# Fitting a minibinder to an HK97 gp10 family phage protein

The target is an HK97 gp10 family phage protein from Hymenobacter, or possibly one domain of it. Its site combines an exposed strand edge with neighboring helices that carry both nonpolar and charged side chains.

Target sequence: MDRLEELSRGFARLHRVLKAQVEETVRENTAFLEDANTEQLSQGKDSAGQDITPEYADLTIALKQVKGQPTDRVTLRDSGDFYTSIVTKLGGNQFELVATDPKAPELLEKYGDEVLGLSEQALDEFRQDYVKDDLRQAARKTLGL

Starting binder, 63 residues: MAFYRRRSRDRTDGEYRVTFPLDPPDFVARAFGLDEDEPPEDEDEALFRFAMRLALEHYRRRR

The predicted pose of the binder on its target:
Amino acid sequence: MDRLEELSRGFARLHRVLKAQVEETVRENTAFLEDANTEQLSQGKDSAGQDITPEYADLTIALKQVKGQPTDRVTLRDSGDFYTSIVTKLGGNQFELVATDPKAPELLEKYGDEVLGLSEQALDEFRQDYVKDDLRQAARKTLGL
Amino acid sequence: MAFYRRRSRDRTDGEYRVTFPLDPPDFVARAFGLDEDEPPEDEDEALFRFAMRLALEHYRRRR
């Protein structure tokens, strides 16, 4: 087999191989993606990096103080049901974060749609920590390099 | 990167979702260090970076 012909065949497959690898890496690491969203929330931030508003009502603050929970930021965490309701669905050329808690419509209406999603910082971390090496390995194998 | 939001219109569904595309060109450029100034460590790395620059250019034209 001609070395140039072998490399050319690898290059022709590359797009499909890389797409499949990203999908596999996402499928294997849904916990990171879901945890990245809830970590943003625990810091009182939405996916745009903005403080979650409106602030808690006075009665809510009093109840949280009794429970020893944060009162200086909105986290959308009471029992943790909303946090555990965020799941990853992979399909087509995309992945989705889905809020499955029955309260999600009320929460997103009150606090904004951006409470569901990943910041650019979280996406960059995913790309660097999970996607980069998987893609390099797949690409080098495909090209014989 | 732009986030694409989708809201279900199915009254029985009630799901709220945000969608993230997996198009390889954006991942290729960041994953392979194609914007790095450091010289490649060996000839195989140099060839690899060249091949991936061609691939990225090719993928952009296919869209």
């Amino acid at each position: 087999m001609d070395r140039l012909e072998e490399l050319s065949r690898g290059f022709a497959r590359l797009h499909r191989v890389l797409k499949a690898q990203v999908e596999e890496t996402v499928r294997e690491n849904t916990a990171f993606l879901e945890d990245a969203n809830t970590e943003q929330l625990s810091q009182g931030k939405d996916s745009a990096g903005q403080d979650i508003t409106p602030e808690y009502a006075d009665l809510t603050i009093a109840l949280k103080q009794v429970k020893g929970q944060p009162t200086d930021r909105v986290t959308l965490r009471d029992s943790g049901d909303f946090y555990t309701s965020i799941v990853t669905k992979l399909g087509g050329n995309q992945f989705e974060l889905v809020a499955t808690d029955p309260k999600a419509p009320e929460l997103l209406e009150k606090y904004g749609d951006e409470v569901l999603g990943l910041s650019e910082q979280a996406l960059d971390e995913f790309r660097q920590d999970y996607v980069k090496d998987d893609l390099r390995q797949a690409a080098r194998k495909t090209l014989g390099l | 990167m732009a986030f694409y939001r989708r809201r279900s219109r199915d009254r029985t569904d009630g799901e709220y979702r945000v969608t993230f595309p997996l198009d390889p060109p954006d991942f290729v450029a960041r994953a392979f260090g194609l914007d790095e100034d450091e010289p490649p460590e060996d000839e195989d790395e140099a060839l690899f970076r060249f091949a991936m620059r061609l691939a990225l250019e090719h993928y952009r034209r296919r869209r």

The binder pairs a short strand with the target's backbone around Phe95 and Leu97, and rests its two helices against the target's helices. All structures here are computed, and so is each verdict on whether a change helps, harms or maintains binding; nothing is measured. Every candidate is made from the running best, initially the starting binder, and compared with it.

## The paired strand and the helical face

The first candidate has tyrosine in place of Phe20, on the binder's strand. By the model, it is about as likely to bind as the start, which remains the running best. The backbone hydrogen bond to target Phe95 persists, and tyrosine adds a bond to the backbone of target Leu118. Packing against target Leu97 and Gly117 is lost, however, so the polar gain may simply offset a nonpolar loss.

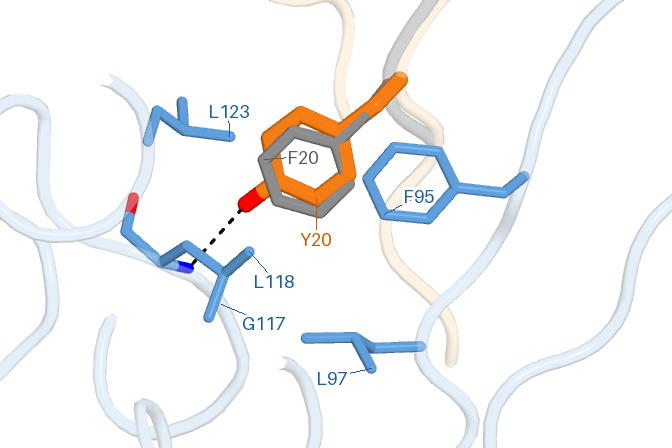
Tyrosine (orange) in place of Phe20 (gray), with target Phe95, Leu97, Gly117, Leu118 and Leu123 in blue. Here and below, any dashes link polar atoms that lie close in one sampled model; the discussion ignores those that don't recur across predictions.

Next comes isoleucine in place of Phe32, in the binder's first helix. The model finds this candidate far more likely to bind, and it becomes the running best. Phenylalanine touches target Leu18, Leu135, Arg136 and Ala139; isoleucine keeps only Leu135 and Arg136, adding a backbone hydrogen bond to the latter. Elsewhere, binder Ala31 reaches target Arg127 and binder Met52 reaches target Leu143. The smaller, branched side chain plausibly lets the helices settle more comfortably.

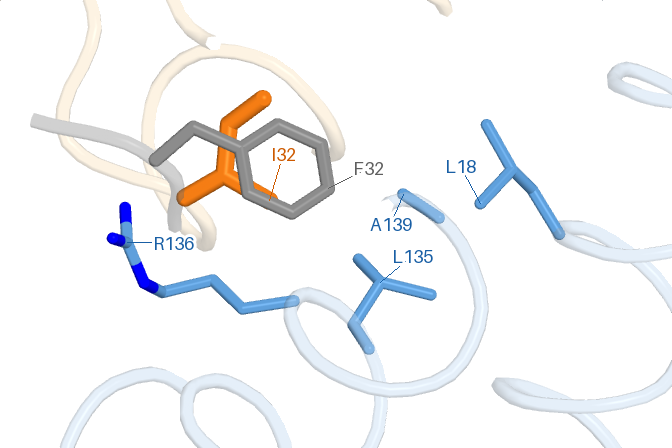
Isoleucine in place of Phe32, beside target Leu18, Leu135, Arg136 and Ala139.

Proline in place of Tyr16, just before the binder's strand, is combined with isoleucine in place of Ala51, in its second helix. Binding is more likely by the model, and both replacements are carried forward. Proline preserves the backbone hydrogen bond with target Ala99 and adds target Ala104 to the contacts with Pro105 and Leu108; its ring may also stiffen the loop. Where alanine only grazes the surface, Ile51 lies against target Leu7, Phe11 and Leu143. Either replacement could account for the gain.

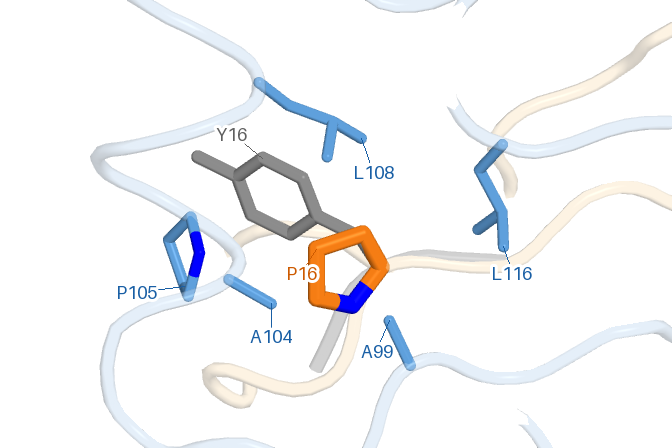
Proline in place of Tyr16, near target Ala99, Ala104, Pro105 and Leu108.

The following candidate has tryptophan in place of Arg9 in a loop, phenylalanine in place of Ile32, and methionine in place of Ala55 in the second helix. It is predicted to be far less likely to bind and is dropped. Trp9 scarcely reaches the target. Met55 extends beyond target Phe11 to Leu14 and Leu18, while binder Tyr59 loses its hydrogen bond to the backbone of target His15. Phe32 gives up the backbone bond to target Arg136, and because it reverses a large gain, it is a reasonable suspect.

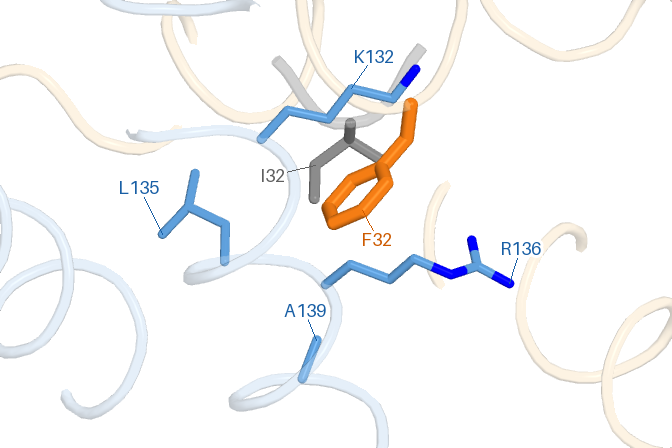
Phenylalanine in place of Ile32, with target Lys132, Leu135, Arg136 and Ala139.

## The surfaces around target His15 and Arg140

Leucine in place of Pro24 and glutamate in place of Ala29, both in the first helix, accompany glutamine in place of Arg62 in the second. The result is more likely to bind, by the model, and all three enter the running best. Proline has no stable partner, whereas Leu24 meets target His15, Leu18 and Lys19. Binder positions 29 and 62 make no lasting target contact before or after. Added nonpolar packing by leucine is the simplest explanation, although it is not tested alone.

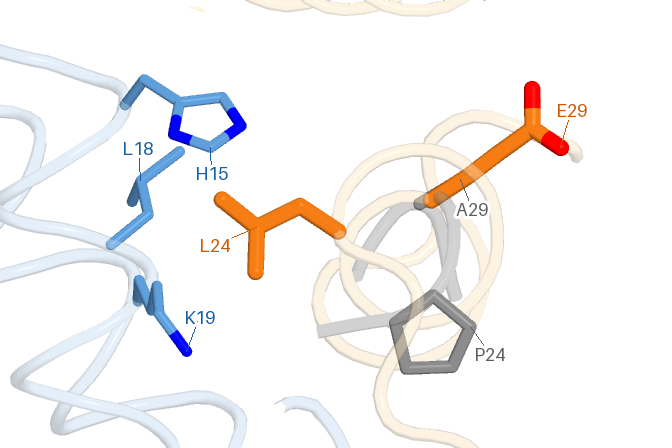
Leucine in place of Pro24 and glutamate in place of Ala29, with target His15, Leu18 and Lys19.

Another candidate puts alanine in place of Arg6 in a loop, isoleucine in place of Thr19 on the strand, and tryptophan in place of Phe48 in the second helix. The model rates it much less likely to bind, so none is kept. Position 6 stays clear of the target, and Ile19 retains threonine's neighbors. Trp48 holds target Arg136 and Arg140 but loses Ala139 and Leu145, suggesting that the larger ring fits this nonpolar patch poorly.

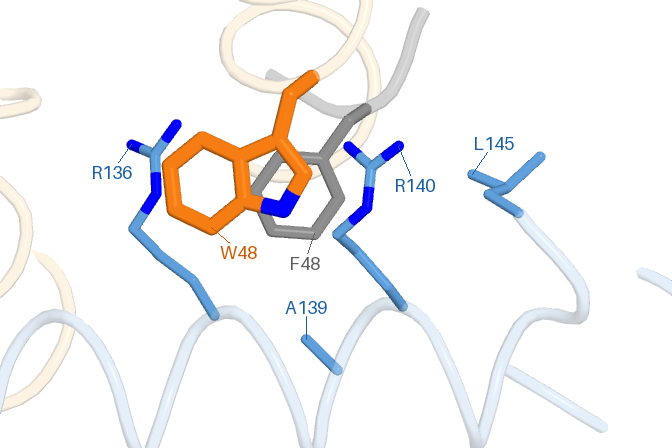
Tryptophan in place of Phe48, beside target Arg136, Ala139, Arg140 and Leu145.

With aspartate in place of Pro25 in the first helix and phenylalanine in place of Asp44 in the second, predicted binding becomes far less likely. The running best stands. Neither residue at binder position 25 engages the target, and both at position 44 merely brush target Arg140. Binder Ile32 and Ile51 lose touch with target Arg136 and Leu7, respectively, but the local contacts do not explain so large a decline.

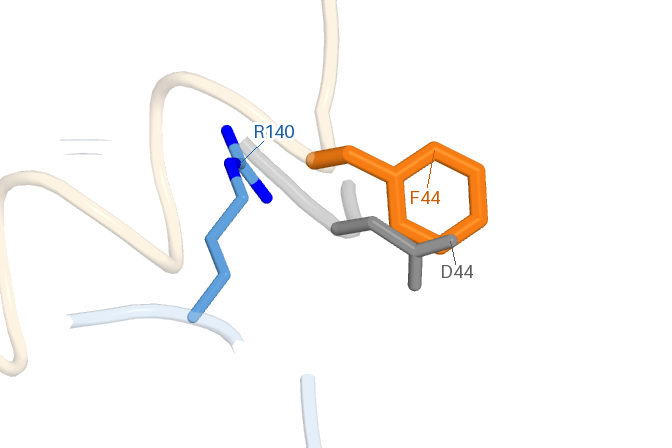
Phenylalanine in place of Asp44, near target Arg140.

Methionine in place of Ala55 is now tried alone. This candidate is less likely to bind, according to the model, and is set aside. Methionine keeps alanine's contact with target Phe11 and adds Leu14, yet binder Tyr59 again loses its bond to the target His15 backbone. Extra bulk may displace the tyrosine one helical turn away, illustrating how a new contact can cost an existing one.

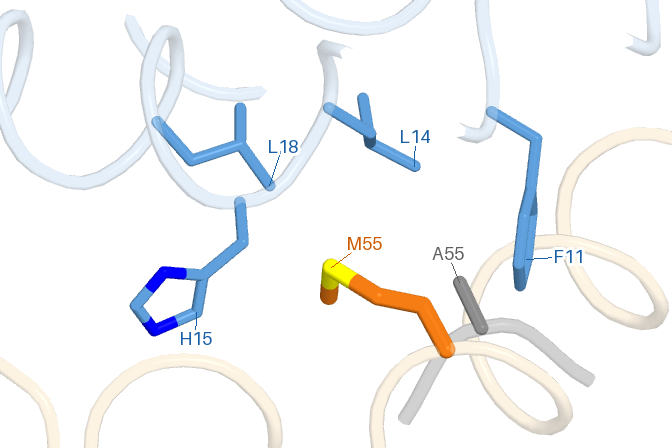
Methionine in place of Ala55, with target Phe11, Leu14, His15 and Leu18.

Histidine in place of Tyr59, toward the end of the second helix, makes binding far less likely in the model, and tyrosine stays. Both rings lie against target His15, but histidine hydrogen-bonds to its side chain, whereas tyrosine bonds to its backbone. The bond from binder Arg7 to target Ser47 also disappears. The longer reach of the tyrosine hydroxyl appears important here.

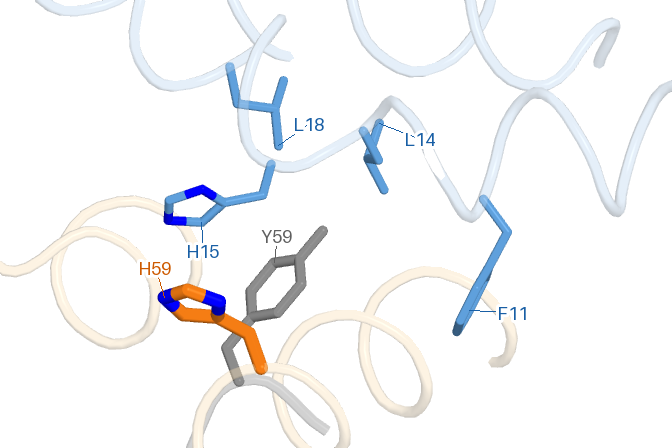
Histidine in place of Tyr59, with target His15 and nearby Phe11, Leu14 and Leu18.

## The strand edge and the region around target Val22

Glutamate in place of Thr19 is paired with isoleucine in place of Leu22, in the loop after the strand. The modelled likelihood of binding is essentially unchanged, and the running best is retained. Glu19 still touches target Gln94 and Glu96, despite bringing a like charge near the latter. Ile22 preserves leucine's packing and its backbone hydrogen bond with target Asn93. The pair is probably tolerated because the strand's arrangement survives.

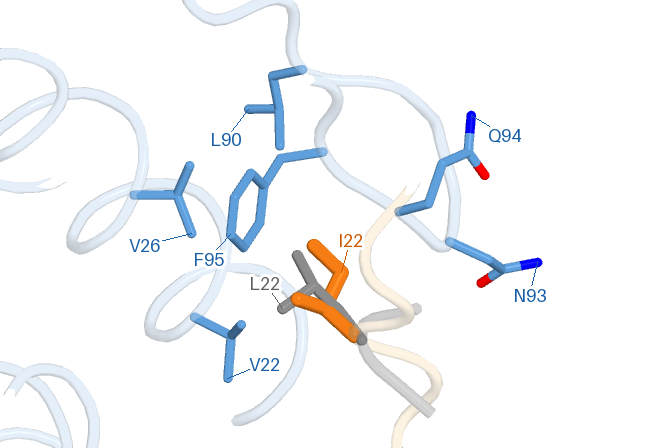
Isoleucine in place of Leu22, among target Val22, Asn93, Gln94 and Phe95.

Isoleucine in place of Leu22 returns, now with phenylalanine in place of Ala31 in the first helix and isoleucine in place of Phe48. The model judges this combination less likely to bind, and it is discarded. Ile22 trades target Phe95 for Glu23. Phe31 leaves alanine's partners, target Arg127 and Val131, for Lys132, and Ile48 no longer reaches target Arg136. Since Ile22 was tolerated earlier, the helical replacements seem the likelier causes.

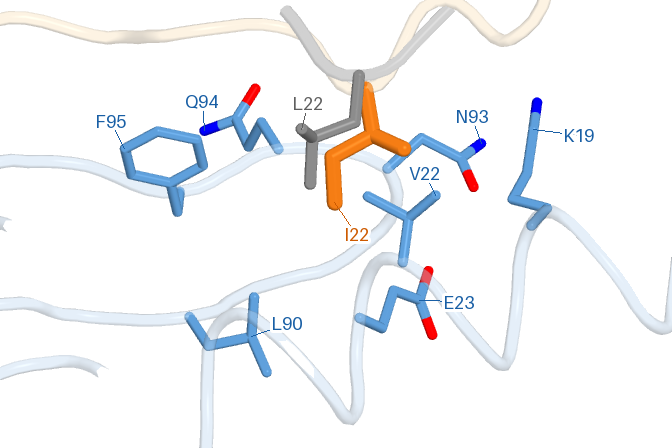
Isoleucine in place of Leu22, with target Val22, Glu23, Asn93, Gln94 and Phe95.

Tryptophan in place of Phe27, in the first helix, leaves the design about equally likely to bind by the model, so phenylalanine remains. The larger ring keeps target Val22, Arg127 and Val131 and also reaches target Phe95, Leu123 and Phe126. There is apparently room for either aromatic, but the wider contact brings no predicted advantage.

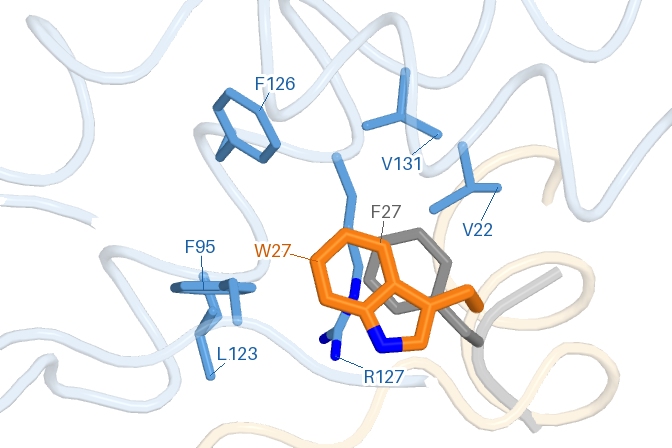
Tryptophan in place of Phe27, among target Val22, Phe95, Leu123, Phe126, Arg127 and Val131.

On the strand, leucine in place of Phe20 and arginine in place of Pro21 are joined by a helical replacement, leucine in place of Ala55. Binding is computed to be less likely, and none is adopted. Leu20 keeps the backbone pairing but loses target Gly117 and Leu118, while Arg21, like proline, only skims the target. Leu55 contacts target Leu14 instead of Phe11. Reduced packing at binder position 20 and added bulk at 55 could both contribute.

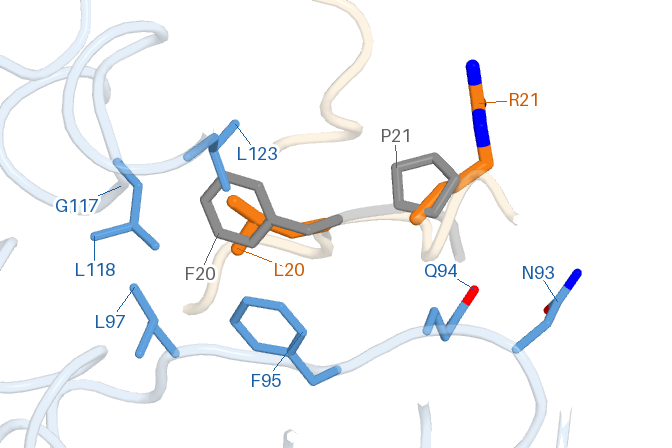
Leucine in place of Phe20 and arginine in place of Pro21, near target Asn93, Phe95, Leu97 and Leu118.

## Across the target's helices

The next candidate carries methionine in place of Leu24, leucine in place of Ile51 and lysine in place of Ala55. By the model it is less likely to bind, leaving the running best intact. Met24 loses leucine's hold on target His15, Leu18 and Lys19, whereas Leu51 keeps isoleucine's partners. Lys55 bonds to the backbone of target Phe11 but brings a charge beside nonpolar side chains. That placement, or the lost packing at position 24, may explain the decline.

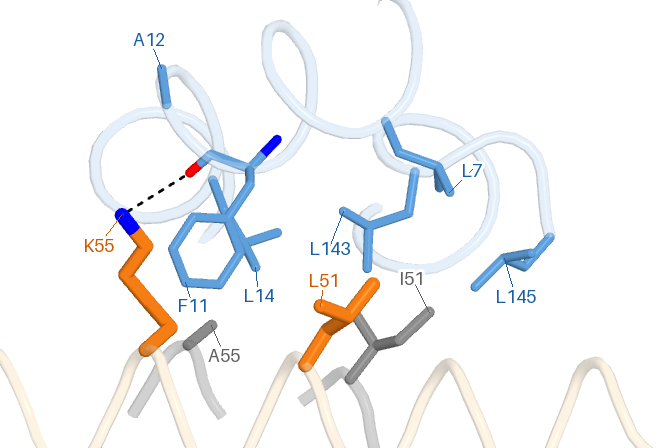
Leucine in place of Ile51 and lysine in place of Ala55, with target Leu7, Phe11, Leu14 and Leu143.

Along the second helix, a candidate has tyrosine in place of Asp44, tyrosine in place of Phe48 and leucine in place of Tyr59. It comes out far less likely to bind in the model and is not kept. Tyr44 remains peripheral, and Tyr48 loses target Arg140 and Leu145. Leu59 touches target His15 but has no hydroxyl to bond with its backbone. This agrees with the histidine result, though the separate costs are unknown.

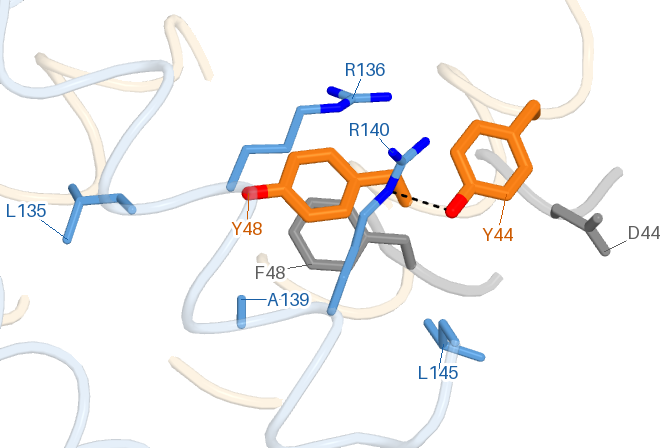
Tyrosines in place of Phe48 and Asp44, near target Arg136, Ala139, Arg140 and Leu145.

Asparagine in place of Arg17, on the strand, comes with tyrosine in place of Ala31. The model makes binding much less likely, and both are rejected. Asn17 still meets target Val98 but, being neutral, cannot keep arginine's salt bridge with target Glu96. Tyr31 retains alanine's contacts and adds a hydrogen bond to target Arg127, while binder Val28 loses target Leu135. The missing charge pair, crowding by tyrosine, or both may be responsible.

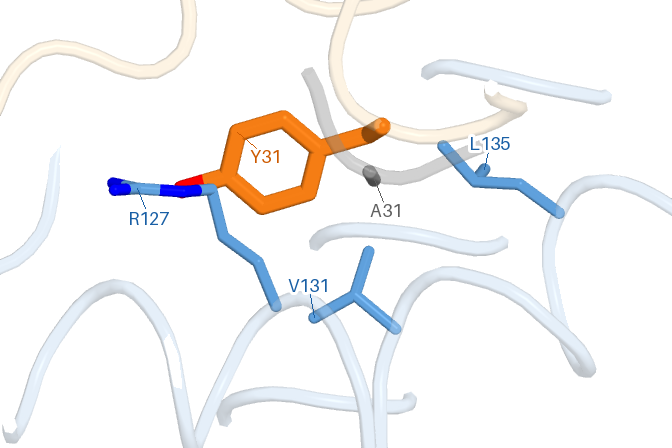
Tyrosine in place of Ala31, with target Arg127, Val131 and Leu135.

Tyrosine in place of Leu24, glutamate in place of Ile32 and tryptophan in place of Ile51 are tried together. This candidate is far less likely to bind, by the model, and the running best holds. Tyr24 keeps leucine's partners and bonds to target His15. Glu32 gains a salt bridge with target Arg136 but abandons Leu135, and Trp51 loses target Leu143. Binder Tyr59 also loses its bond to the target backbone. The new polar contacts seemingly cannot repay these losses.

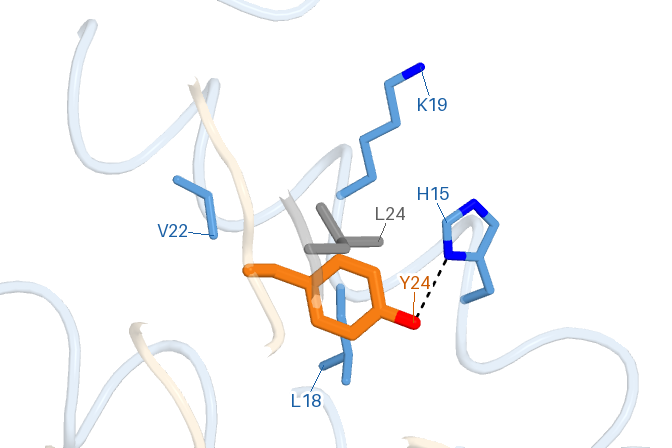
Tyrosine in place of Leu24, beside target His15, Leu18, Lys19 and Val22.

## The whole interface

The best design overall is the fifth candidate, which the model finds far more likely to bind than the start. It carries the replacements that introduced Pro16, Leu24, Glu29, Ile32, Ile51 and Gln62.

Final sequence: MAFYRRRSRDRTDGEPRVTFPLDLPDFVERAIGLDEDEPPEDEDEALFRFIMRLALEHYRRQR

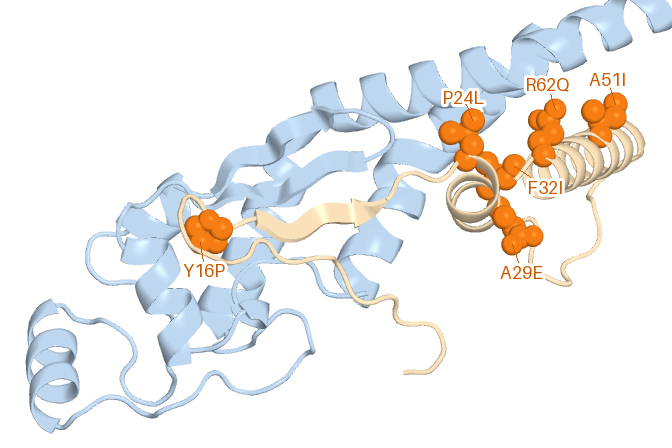
The final complex, with the target pale blue, the binder pale orange and side chains that differ from the start as orange spheres.

The predictions favor a binder that pairs its backbone with target Asn93, Phe95, Leu97 and Ala99. Along that edge, the favored design has proline at binder position 16, arginine at 17 opposite target Glu96, an aromatic ring at 20, and leucine or isoleucine at 22.

On the helices, the predictions favor nonpolar side chains of suitable size: binder Leu24 against target Leu18, phenylalanine or tryptophan at 27, Ile32 against target Leu135, Phe48 across target Ala139 and Leu145, and Ile51 against target Leu7, Phe11 and Leu143. A small Ala55 accompanies Tyr59, which bonds to the target His15 backbone. Single replacements support the preferences at 32, 55 and 59 most directly; those at 16, 17, 24, 48 and 51 are inferred from combinations.

The changes to avoid, by these predictions, are phenylalanine at 32, added bulk at 55 and loss of tyrosine at 59. Large rings at 31 or 51, a charge at 32, and removal of Arg17 or Phe48 are also suspect, though never isolated. Touching more of this target is not enough in itself: the model tends to favor side chains that fit while leaving the main interactions in place.